The surface this nanobody covers on the ribonuclease VapC from Gemmatimonadota is made of helices and adjoining loops, with hydrophobic side chains lying among charged ones. None of the binders here has been made or tested, so every structure and binding effect is a prediction.

Target sequence: MILVDTSIVIEFARKPTMPVARVVLSRKPAVCGIVLAELYTGVRTDAERTDLEATLRLFGHVPIAEPVWELTGRVSGAMARRGTKIKFQDAAIAATAIHVGLPLWTRDSHFTWVHAEFPELVLFDESDT

Starting nanobody: QVQLVETGGGLVQPGGSLKLSCAASGSISNYLYMGWYRQAPGKQRELVATMLRGGGIVSEDSVKGRFTISRDNAKNTVYLQMNSLKPEDTAVYYCNARFLNEPGTNYWGQGTQVTVSS

In silico complex, binder last:
């Protein structure tokens, strides 16, 4: 199973590419609660909500377990000390992926910086499908 | 229970055209996606083109500009217009869909043979 950030869901929903569609349709990647919150923050109409909810039926769900919050702080703090501060949301997504042992699928290059500091964060390569 | 009914396959010469149809029958609400896979002899099944519920279209690079996917929402039918056919397009073409009311179930048609040969 693969964990996705918001960038993958948005790409699939708005301007799908073959590599993204191939994985979504065959592997059923999952979102966590941070990604859900980011997606719903962008909803402005009932029609957009309905479309988002239908899209999300193609994605699984990974809950954010309580231990993830301590790891989120460790990730966020380590990145800040290296001078590469990342958003709290990205730290939580990375910590979730590490905790559950899932590769993270993202378009955000910030996660390559997190991988360099935390090699246990594995980044998904869509060419491996 | 849903059935996918495929039509339009056949034998065609290089440069020719075919139009495939896939109609979803039975008790259906809305599809999440409907589209086409193909499997050539000795190869794995590959995604050719699919249409997503919101109207987004994905197609494999080797068929872009030659194959066009379209839909008739009133009939829950998806079409694949195949132009400028090449021998490399020879395969069994499978309709594939997933539906909002059964998001865990991946539906497949029986397959229709497309043969591009002199």
């Amino acid at each position: 199973m693969i964990l996705v950030d918001t960038s993958i869901v948005i790409e699939f929903a708005r301007k799908p590419t073959m590599p993204v569609a191939r994985v979504v349709l065959s592997r059923k990647p999952a979102v966590c609660g941070i990604v859900l919150a980011e997606l719903y923050t962008g909803v402005r109409t009932d029609a957009e909500r309905t479309d988002l909810e239908a899209t999300l039926r193609l994605f699984g769900h990974v809950p954010i377990a309580e231990p993830v919050w301590e790891l989120t702080g460790r990730v966020s703090g380590a990145m800040a000390r290296r001078g590469t501060k990342i958003k709290f949301q990205d730290a939580a997504i990375a910590a979730t992926a590490i905790h559950v042992g899932l590769p993270l699928w993202t378009r955000d290059s910030h996660f390559t910086w997190v991988h360099a500091e935390f090699p246990e964060l594995v980044l998904f390569d869509e060419s491996d499908t | 229970q849903v059935q996918l009914v495929e039509t339009g396959g056949g034998l065609v010469q290089p440069g020719g055209s075919l139009k495939l149809s896939c109609a979803a029958s039975g008790s259906i609400s809305n599809y999440l996606y409907m589209g086409w896979y193909r499997q050539a002899p000795g190869k794995q099944r590959e995604l050719v083109a699919t249409m997503l519920r919101g109207g987004g279209i994905v197609s494999e690079d080797s068929v872009k500009g030659r194959f066009t996917i379209s839909r008739d929402n009133a009939k829950n039918t998806v079409y694949l217009q195949m132009n400028s056919l090449k021998p490399e397009d020879t395969a069994v073409y499978y309709c594939n869909a997933r539906f909002l009311n059964e998001p865990g179930t991946n539906y497949w048609g029986q397959g229709t043979q497309v043969t591009v040969s002199s």

Numbering is sequential along each chain and follows no antibody scheme. Edited residues always belong to the binder, and the residues they contact to the target. Each mutant is built on and compared with the current lead, initially the starting nanobody.

Might p.Leu52Ser, p.Ser59Glu and p.Leu100Met be expected to weaken binding? Leu52 in CDR2 rests on Phe12 and Pro16, Ser59 grazes Met18, and Leu100 in CDR3 meets Ala54. Yes, much poorer binding is expected, and the mutant cannot be placed reliably. Serine may leave a hydrophobic patch uncovered, though the edits cannot be judged separately.

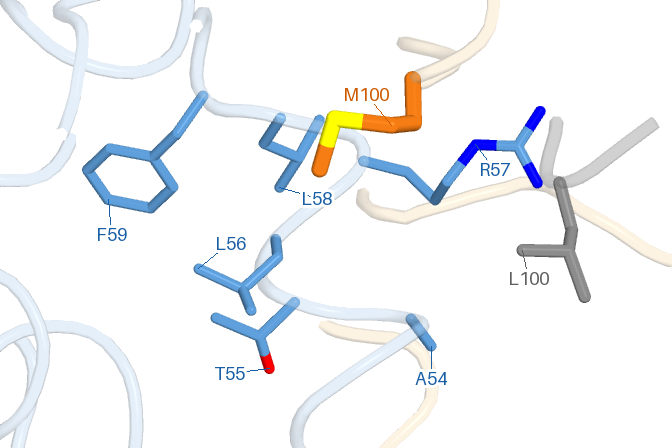
The p.Leu100Met edit near target Ala54, Arg57 and Leu58, overlaid on the earlier design's pose, with the old side chain gray, the new one orange and target residues blue. The close-ups each come from a single predicted structure, whose polar contacts are dashed; the text goes by what most predictions agree on, which may be fewer bonds.

How would p.Gly56Asn, at a CDR2 glycine with no steady contact, change engagement with the target? It strengthens predicted engagement, and this mutant becomes the current lead. Asn56 hydrogen-bonds to the Arg14 backbone and lies against Pro16. Its small amide probably suits the exposed backbone there, which glycine has no side chain to reach.

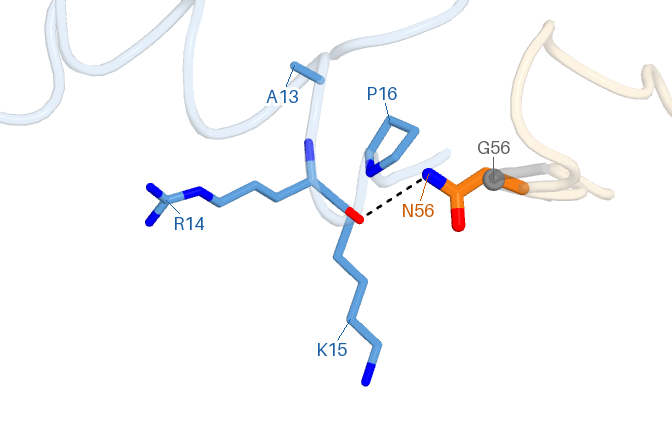
The p.Gly56Asn edit beside target Ala13, Arg14, Lys15 and Pro16.

Is complex formation favoured or disfavoured by p.Leu32Phe, p.Tyr33Trp and p.Arg98Met? In CDR1, Leu32 touches Ala54, Arg57 and Leu58, while Tyr33 covers Leu25 and Leu58, both of which Arg98 in CDR3 brushes. It is strongly disfavoured in the model, with no dependable pose. Enlarging two neighbouring side chains may crowd the helices.

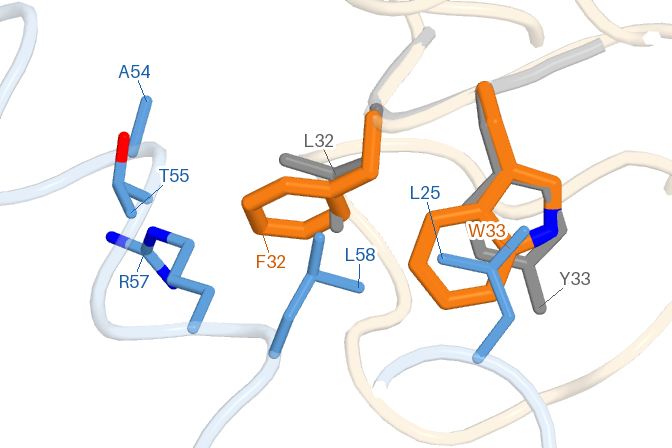
The p.Leu32Phe and p.Tyr33Trp edits near target Leu25, Ala54, Arg57 and Leu58, overlaid on the earlier design's pose.

Are p.Leu32Met, p.Tyr33Met and p.Thr50Ile together affinity-enhancing, affinity-reducing or neutral? Leu32 and Tyr33 share Leu58, and the binder's Thr50 just reaches Leu25. They are predicted to reduce affinity sharply. Ile50 and the binder's Arg98 engage Leu25, but Met32 holds no steady contact, Met33 keeps only Leu58, and the binder's Asn56 leaves Pro16. Flexible methionines may fit this surface less snugly.

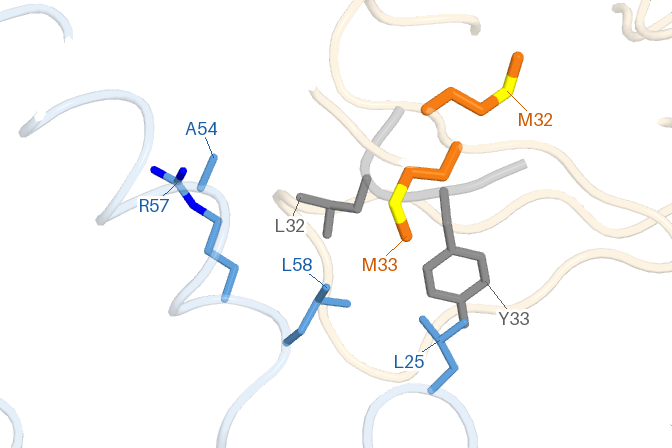
The p.Tyr33Met and p.Leu32Met edits with target Leu25, Ala54, Arg57 and Leu58.

If p.Leu100Phe were adopted, replacing a leucine that now touches Ala54 and Arg57, would it be worth keeping? No, predicted binding declines steeply. Phe100 retains both partners and adds a backbone hydrogen bond to Arg57, so the contacts do not explain the loss.

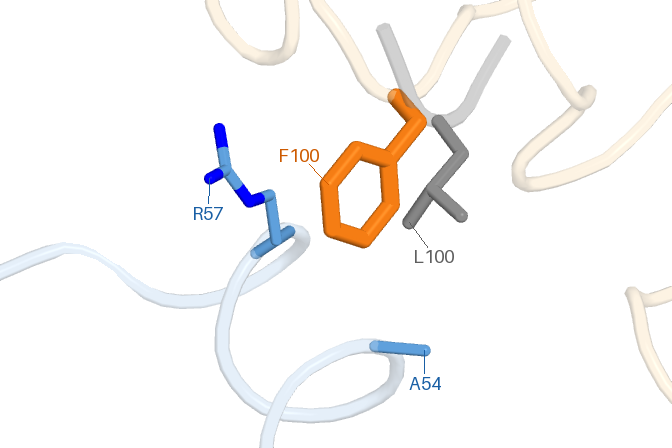
The p.Leu100Phe edit with target Ala54 and Arg57.

Might p.Tyr33Asp, p.Asn56Arg and p.Pro103Trp be expected to give a poorer binder? Tyr33 covers Leu25 and Leu58, Asn56 holds the Arg14 backbone and Pro16, and Pro103 in CDR3 leans on Arg57. Yes, binding should be far poorer, and no trustworthy pose emerges. Possible causes include a charge placed against leucines and an arginine brought near the target's positive Arg14 and Lys15.

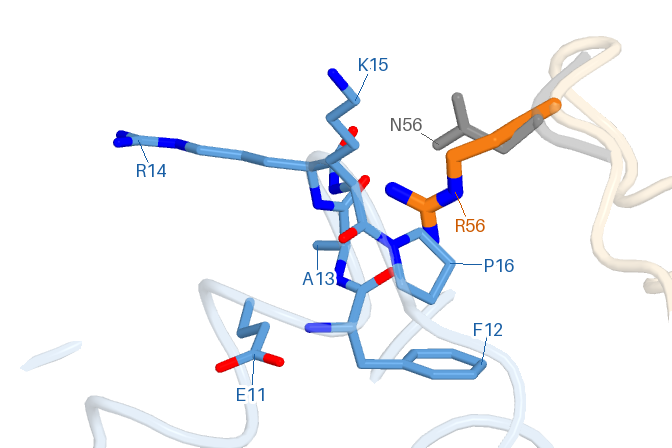
The p.Asn56Arg edit near target Ala13, Arg14, Lys15 and Pro16, overlaid on the earlier design's pose.

How would p.Leu32Glu, p.Arg53Lys and p.Ser59Asn alter engagement? Leu32 sits against Ala54, Arg57 and Leu58, Arg53 in CDR2 forms a salt bridge with Asp51 and touches Ala54, and Ser59 skims Met18. Modelled engagement weakens greatly, and the binder's position becomes uncertain. Lysine preserves the positive charge, so glutamate in a largely hydrophobic spot is the more obvious suspect.

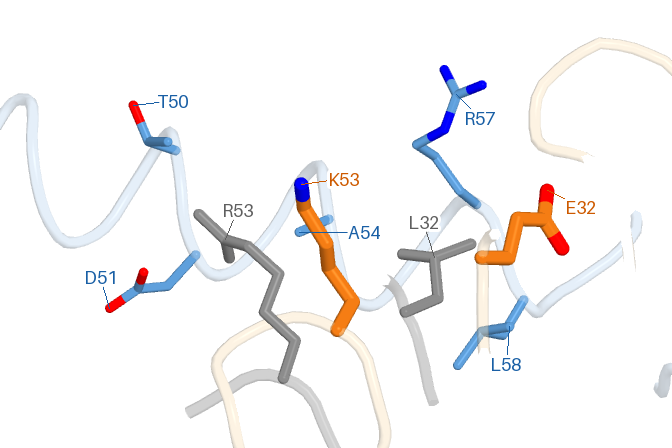
The p.Leu32Glu and p.Arg53Lys edits with target Asp51, Ala54, Arg57 and Leu58.

Do p.Arg53Phe, p.Leu100Tyr and p.Gly104Asp favour or disfavour the complex? Arg53 pairs with Asp51, Leu100 touches Ala54 and Arg57, and Gly104 in CDR3 has no steady partner. They are predicted to favour it, and all three enter the current lead.

Phe53 gives up the salt bridge to lie across the target's Thr50, Asp51 and Ala54. Tyr100 keeps the leucine's partners and adds a backbone hydrogen bond to Arg57, Asp104 forms a salt bridge with Lys28, and the binder's Arg98 hydrogen-bonds to the Leu25 backbone. Broader packing and the new charge pair may both help. Phenylalanine at 100 made the same contacts as tyrosine and fared badly, so those alone are unlikely to explain the gain.

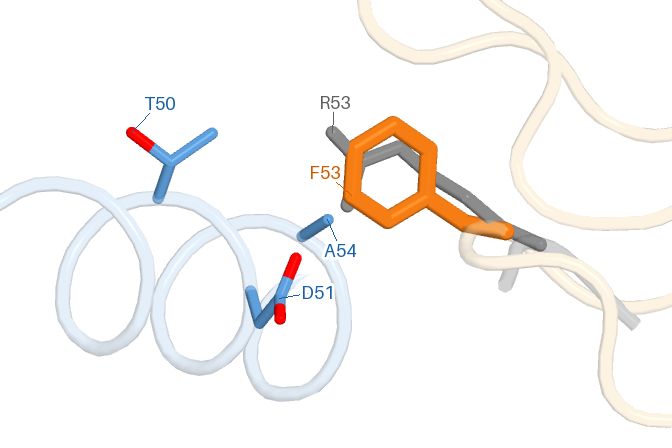
The p.Arg53Phe edit with target Thr50, Asp51 and Ala54.

How should p.Thr50Tyr, p.Leu52Ile and p.Asp104Ser be categorised for affinity? The binder's Thr50 grazes Leu25, Leu52 spans Phe12 and Pro16, and Asp104 pairs with Lys28. They are strongly affinity-reducing in the prediction. Tyr50 settles against Leu25, but Ile52 keeps only Phe12 and Ser104 has no steady contact. The lost packing and salt bridge plausibly outweigh the addition.

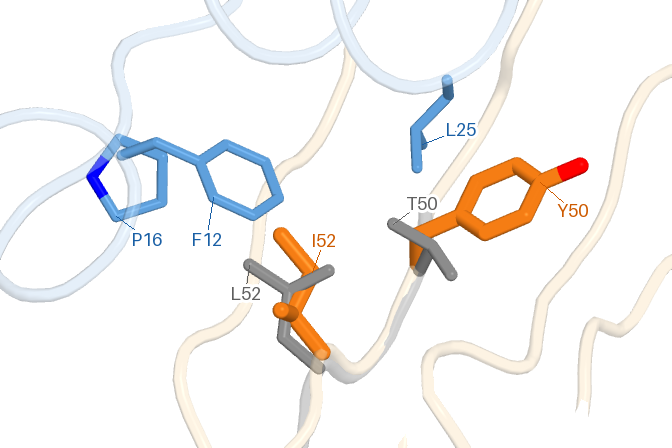
The p.Leu52Ile and p.Thr50Tyr edits with target Phe12, Pro16 and Leu25.

Would p.Tyr33Arg, p.Arg98Phe and p.Asp104Asn be worth keeping? Tyr33 covers Leu25 and Leu58, while Arg98 bonds to the Leu25 backbone and sits near the like-charged Lys28, the partner of Asp104. No, expected binding falls a long way, and the complex cannot be modelled with confidence. Any relief of repulsion may be outweighed by putting a charge against the leucines and neutralising the aspartate.

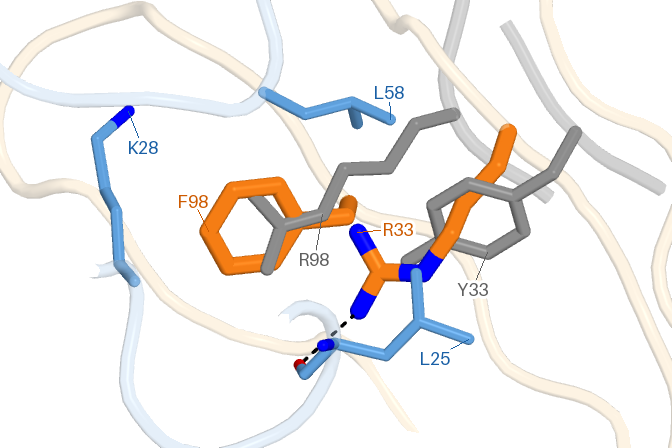
The p.Tyr33Arg and p.Arg98Phe edits with target Leu25, Lys28 and Leu58.

Might a mutant with p.Tyr33Leu, p.Leu52Arg and p.Arg98Thr be expected to bind more poorly? The original residues contact Leu25 and Leu58, Phe12 and Pro16, and the Leu25 backbone, respectively. Yes, far poorer binding is predicted. Leu33 keeps both leucines and adds Phe12, and Thr98 touches Leu58. Arg52 leaves Pro16, forms a salt bridge with Asp51 and hydrogen-bonds to Thr55 and the Ala13 backbone, while the binder's Asn56 loses its bond to Ala13. These new polar contacts may not repay the cost of burying a charge beside Phe12.

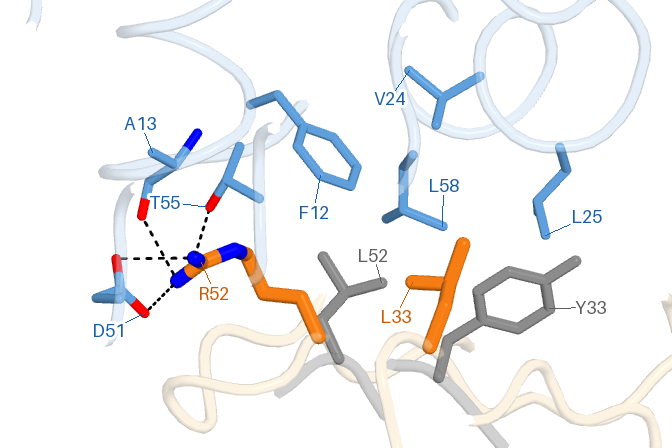
The p.Leu52Arg and p.Tyr33Leu edits with target Phe12, Ala13, Leu25, Asp51, Thr55 and Leu58.

What would p.Tyr31Phe, p.Tyr33His and p.Asn106Val do to engagement? Tyr31 in CDR1 has no steady contact, Tyr33 covers Leu25 and Leu58, and Asn106 in CDR3 brushes Leu25. Predicted engagement is about unchanged, and the current lead stays. His33 keeps Leu25 but not Leu58, and neither Phe31 nor Val106 makes steady contact. A smaller ring seems tolerable at 33, at least in this combination.

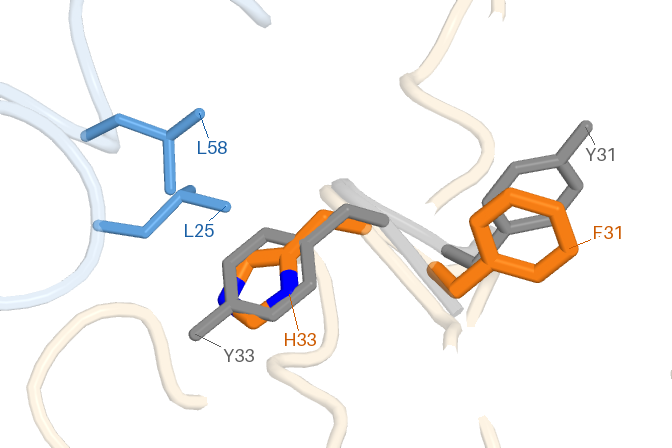
The p.Tyr33His and p.Tyr31Phe edits with target Leu25 and Leu58.

Is complex formation helped or hindered by p.Asn56Leu, p.Tyr100Leu and p.Pro103Leu? Asn56 now bonds to the Ala13 backbone and touches Pro16, Tyr100 meets Ala54 and Arg57, and Pro103 also meets Arg57. It is heavily hindered in the model, which finds no reliable placement. Leucine served at 100 in earlier leads, so suspicion falls more on the lost amide at 56 or on a loop loosened by removing proline.

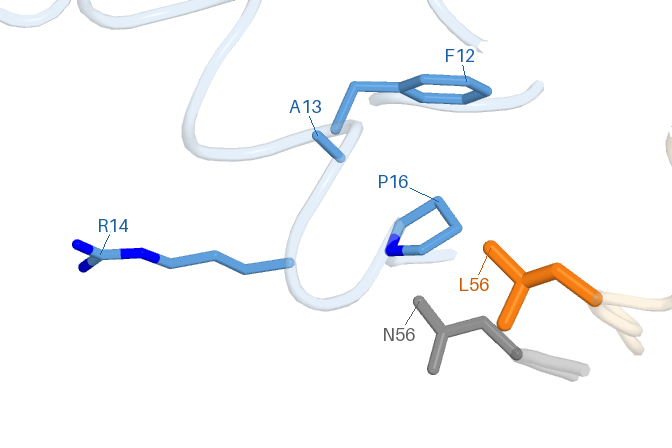
The p.Asn56Leu edit with target Phe12, Ala13, Arg14 and Pro16.

Do p.Phe53Val, p.Arg98His and p.Asp104Phe count as enhancing, reducing or neutral for affinity? Phe53 covers the target's Thr50, Asp51 and Ala54, Arg98 bonds to the Leu25 backbone, and Asp104 pairs with Lys28. The computed effect is a large reduction. Val53 reaches only Ala54, His98 merely skims Lys28 and Leu58, and Phe104 lies against Lys28 with no charge to offer. Less coverage and fewer polar links probably both cost something.

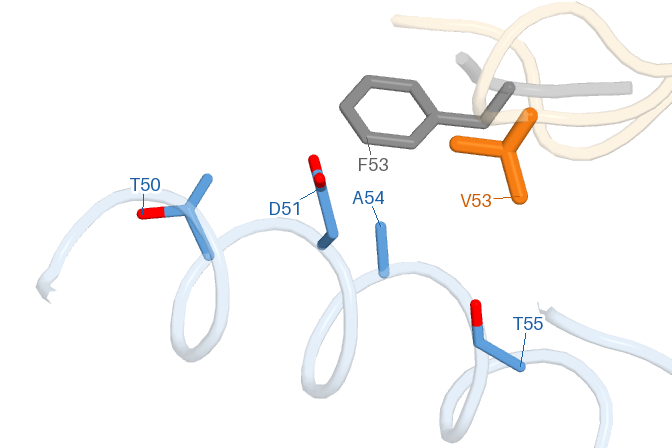
The p.Phe53Val edit with target Thr50, Asp51, Ala54 and Thr55.

If p.Leu32Tyr, p.Arg98Phe and p.Tyr100Trp were adopted, would they earn their place? Leu32 and Tyr100 share Ala54 and Arg57, and Arg98 holds the Leu25 backbone. No, predicted binding drops sharply, leaving the pose unresolved. Two enlarged side chains may compete for the same stretch of helix, and phenylalanine cannot supply arginine's hydrogen bond.

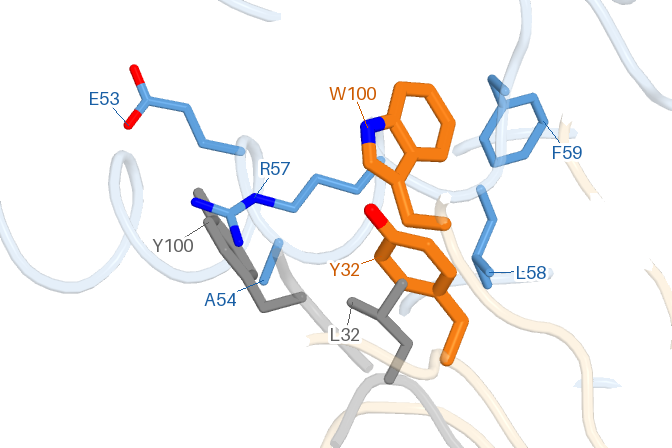
The p.Leu32Tyr and p.Tyr100Trp edits with target Ala54, Arg57 and Leu58.

Might p.Leu52Phe, p.Gly54Asn and p.Asn106Glu be expected to impair binding? Leu52 touches Phe12 and Pro16, Gly54 in CDR2 has no steady contact, and Asn106 grazes Leu25. No, this mutant should bind better, and it becomes the current lead.

Phe52 keeps Phe12 and Pro16 and extends to Ala21, Leu25 and Leu58. Asn54 hydrogen-bonds to the Ala13 backbone, Glu106 makes no steady contact, and the binder's Phe53 shifts from the target's Thr50 to Thr55. The new ring may fill a hydrophobic hollow while the amide secures its rim, though neither edit is tried alone.

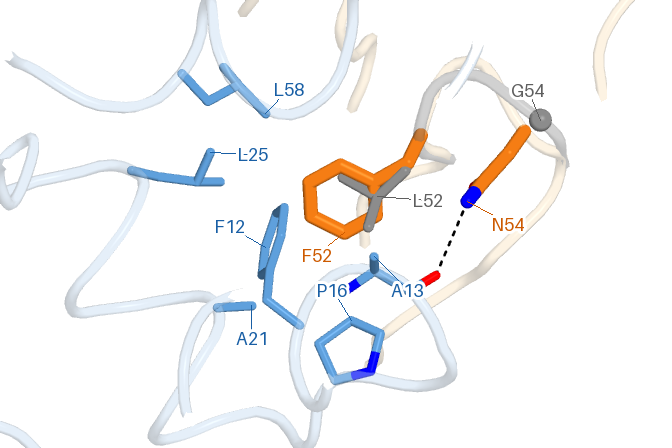
The p.Leu52Phe and p.Gly54Asn edits with target Phe12, Ala13, Pro16, Ala21, Leu25 and Leu58.

How would engagement respond to p.Leu32Tyr, p.Tyr33Ile and p.Asn56Tyr? Leu32 touches Ala54, Arg57 and Leu58, Tyr33 covers Leu25 and Leu58, and Asn56 bonds to the Ala13 and Arg14 backbone beside Pro16. It is predicted to weaken greatly. Tyr32 adds hydrogen bonds to the Ala54 and Leu58 backbone, Ile33 keeps both leucines, and Tyr56 lies along Arg14, Lys15 and Pro16. However, the binder's Phe52 loses Leu58, its Phe53 loses Asp51, and positions 54 and 56 both release Ala13. The bulky tyrosines may be displacing CDR2.

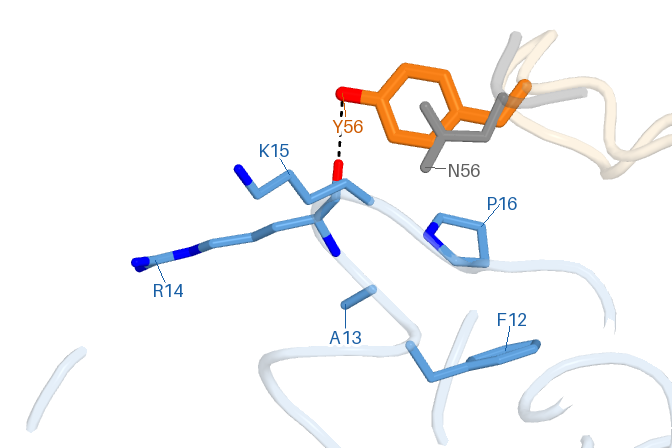
The p.Asn56Tyr edit with target Ala13, Arg14, Lys15 and Pro16.

The best design overall carries p.Leu52Phe, p.Arg53Phe, p.Gly54Asn, p.Gly56Asn, p.Leu100Tyr, p.Gly104Asp and p.Asn106Glu. It is predicted to bind far better than the starting nanobody, with a confidently modelled interface.

Final nanobody: QVQLVETGGGLVQPGGSLKLSCAASGSISNYLYMGWYRQAPGKQRELVATMFFNGNIVSEDSVKGRFTISRDNAKNTVYLQMNSLKPEDTAVYYCNARFYNEPDTEYWGQGTQVTVSS

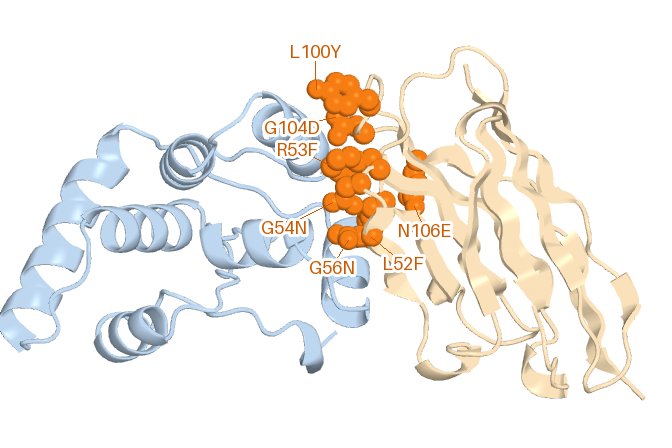
The whole final complex, with the target pale blue, the binder pale orange and side chains that differ from the start as orange spheres.

What does this target want from a binder? The predictions favour a hydrophobic centre, with binder Phe52 among the target's Phe12, Pro16, Ala21, Leu25 and Leu58, supported by Leu32 and a ring at 33, either tyrosine or histidine. Binder Phe53, Tyr100 and Pro103 cover the helix bearing Ala54 and Arg57, while Leu47 and Val58 cover the target's Met18. At the edges, the predictions favour asparagines at 54 and 56 for the Ala13 and Arg14 backbone, and aspartate at 104 for Lys28. Only Asn56 shows its benefit in isolation.

The predictions weigh against phenylalanine at 100 and against combinations that put charge at 32, 33 or 52, enlarge 32, or replace Asn56, Arg98 or Asp104. Extra contacts alone are a poor guide, since several mutants gain them and are still expected to bind far worse.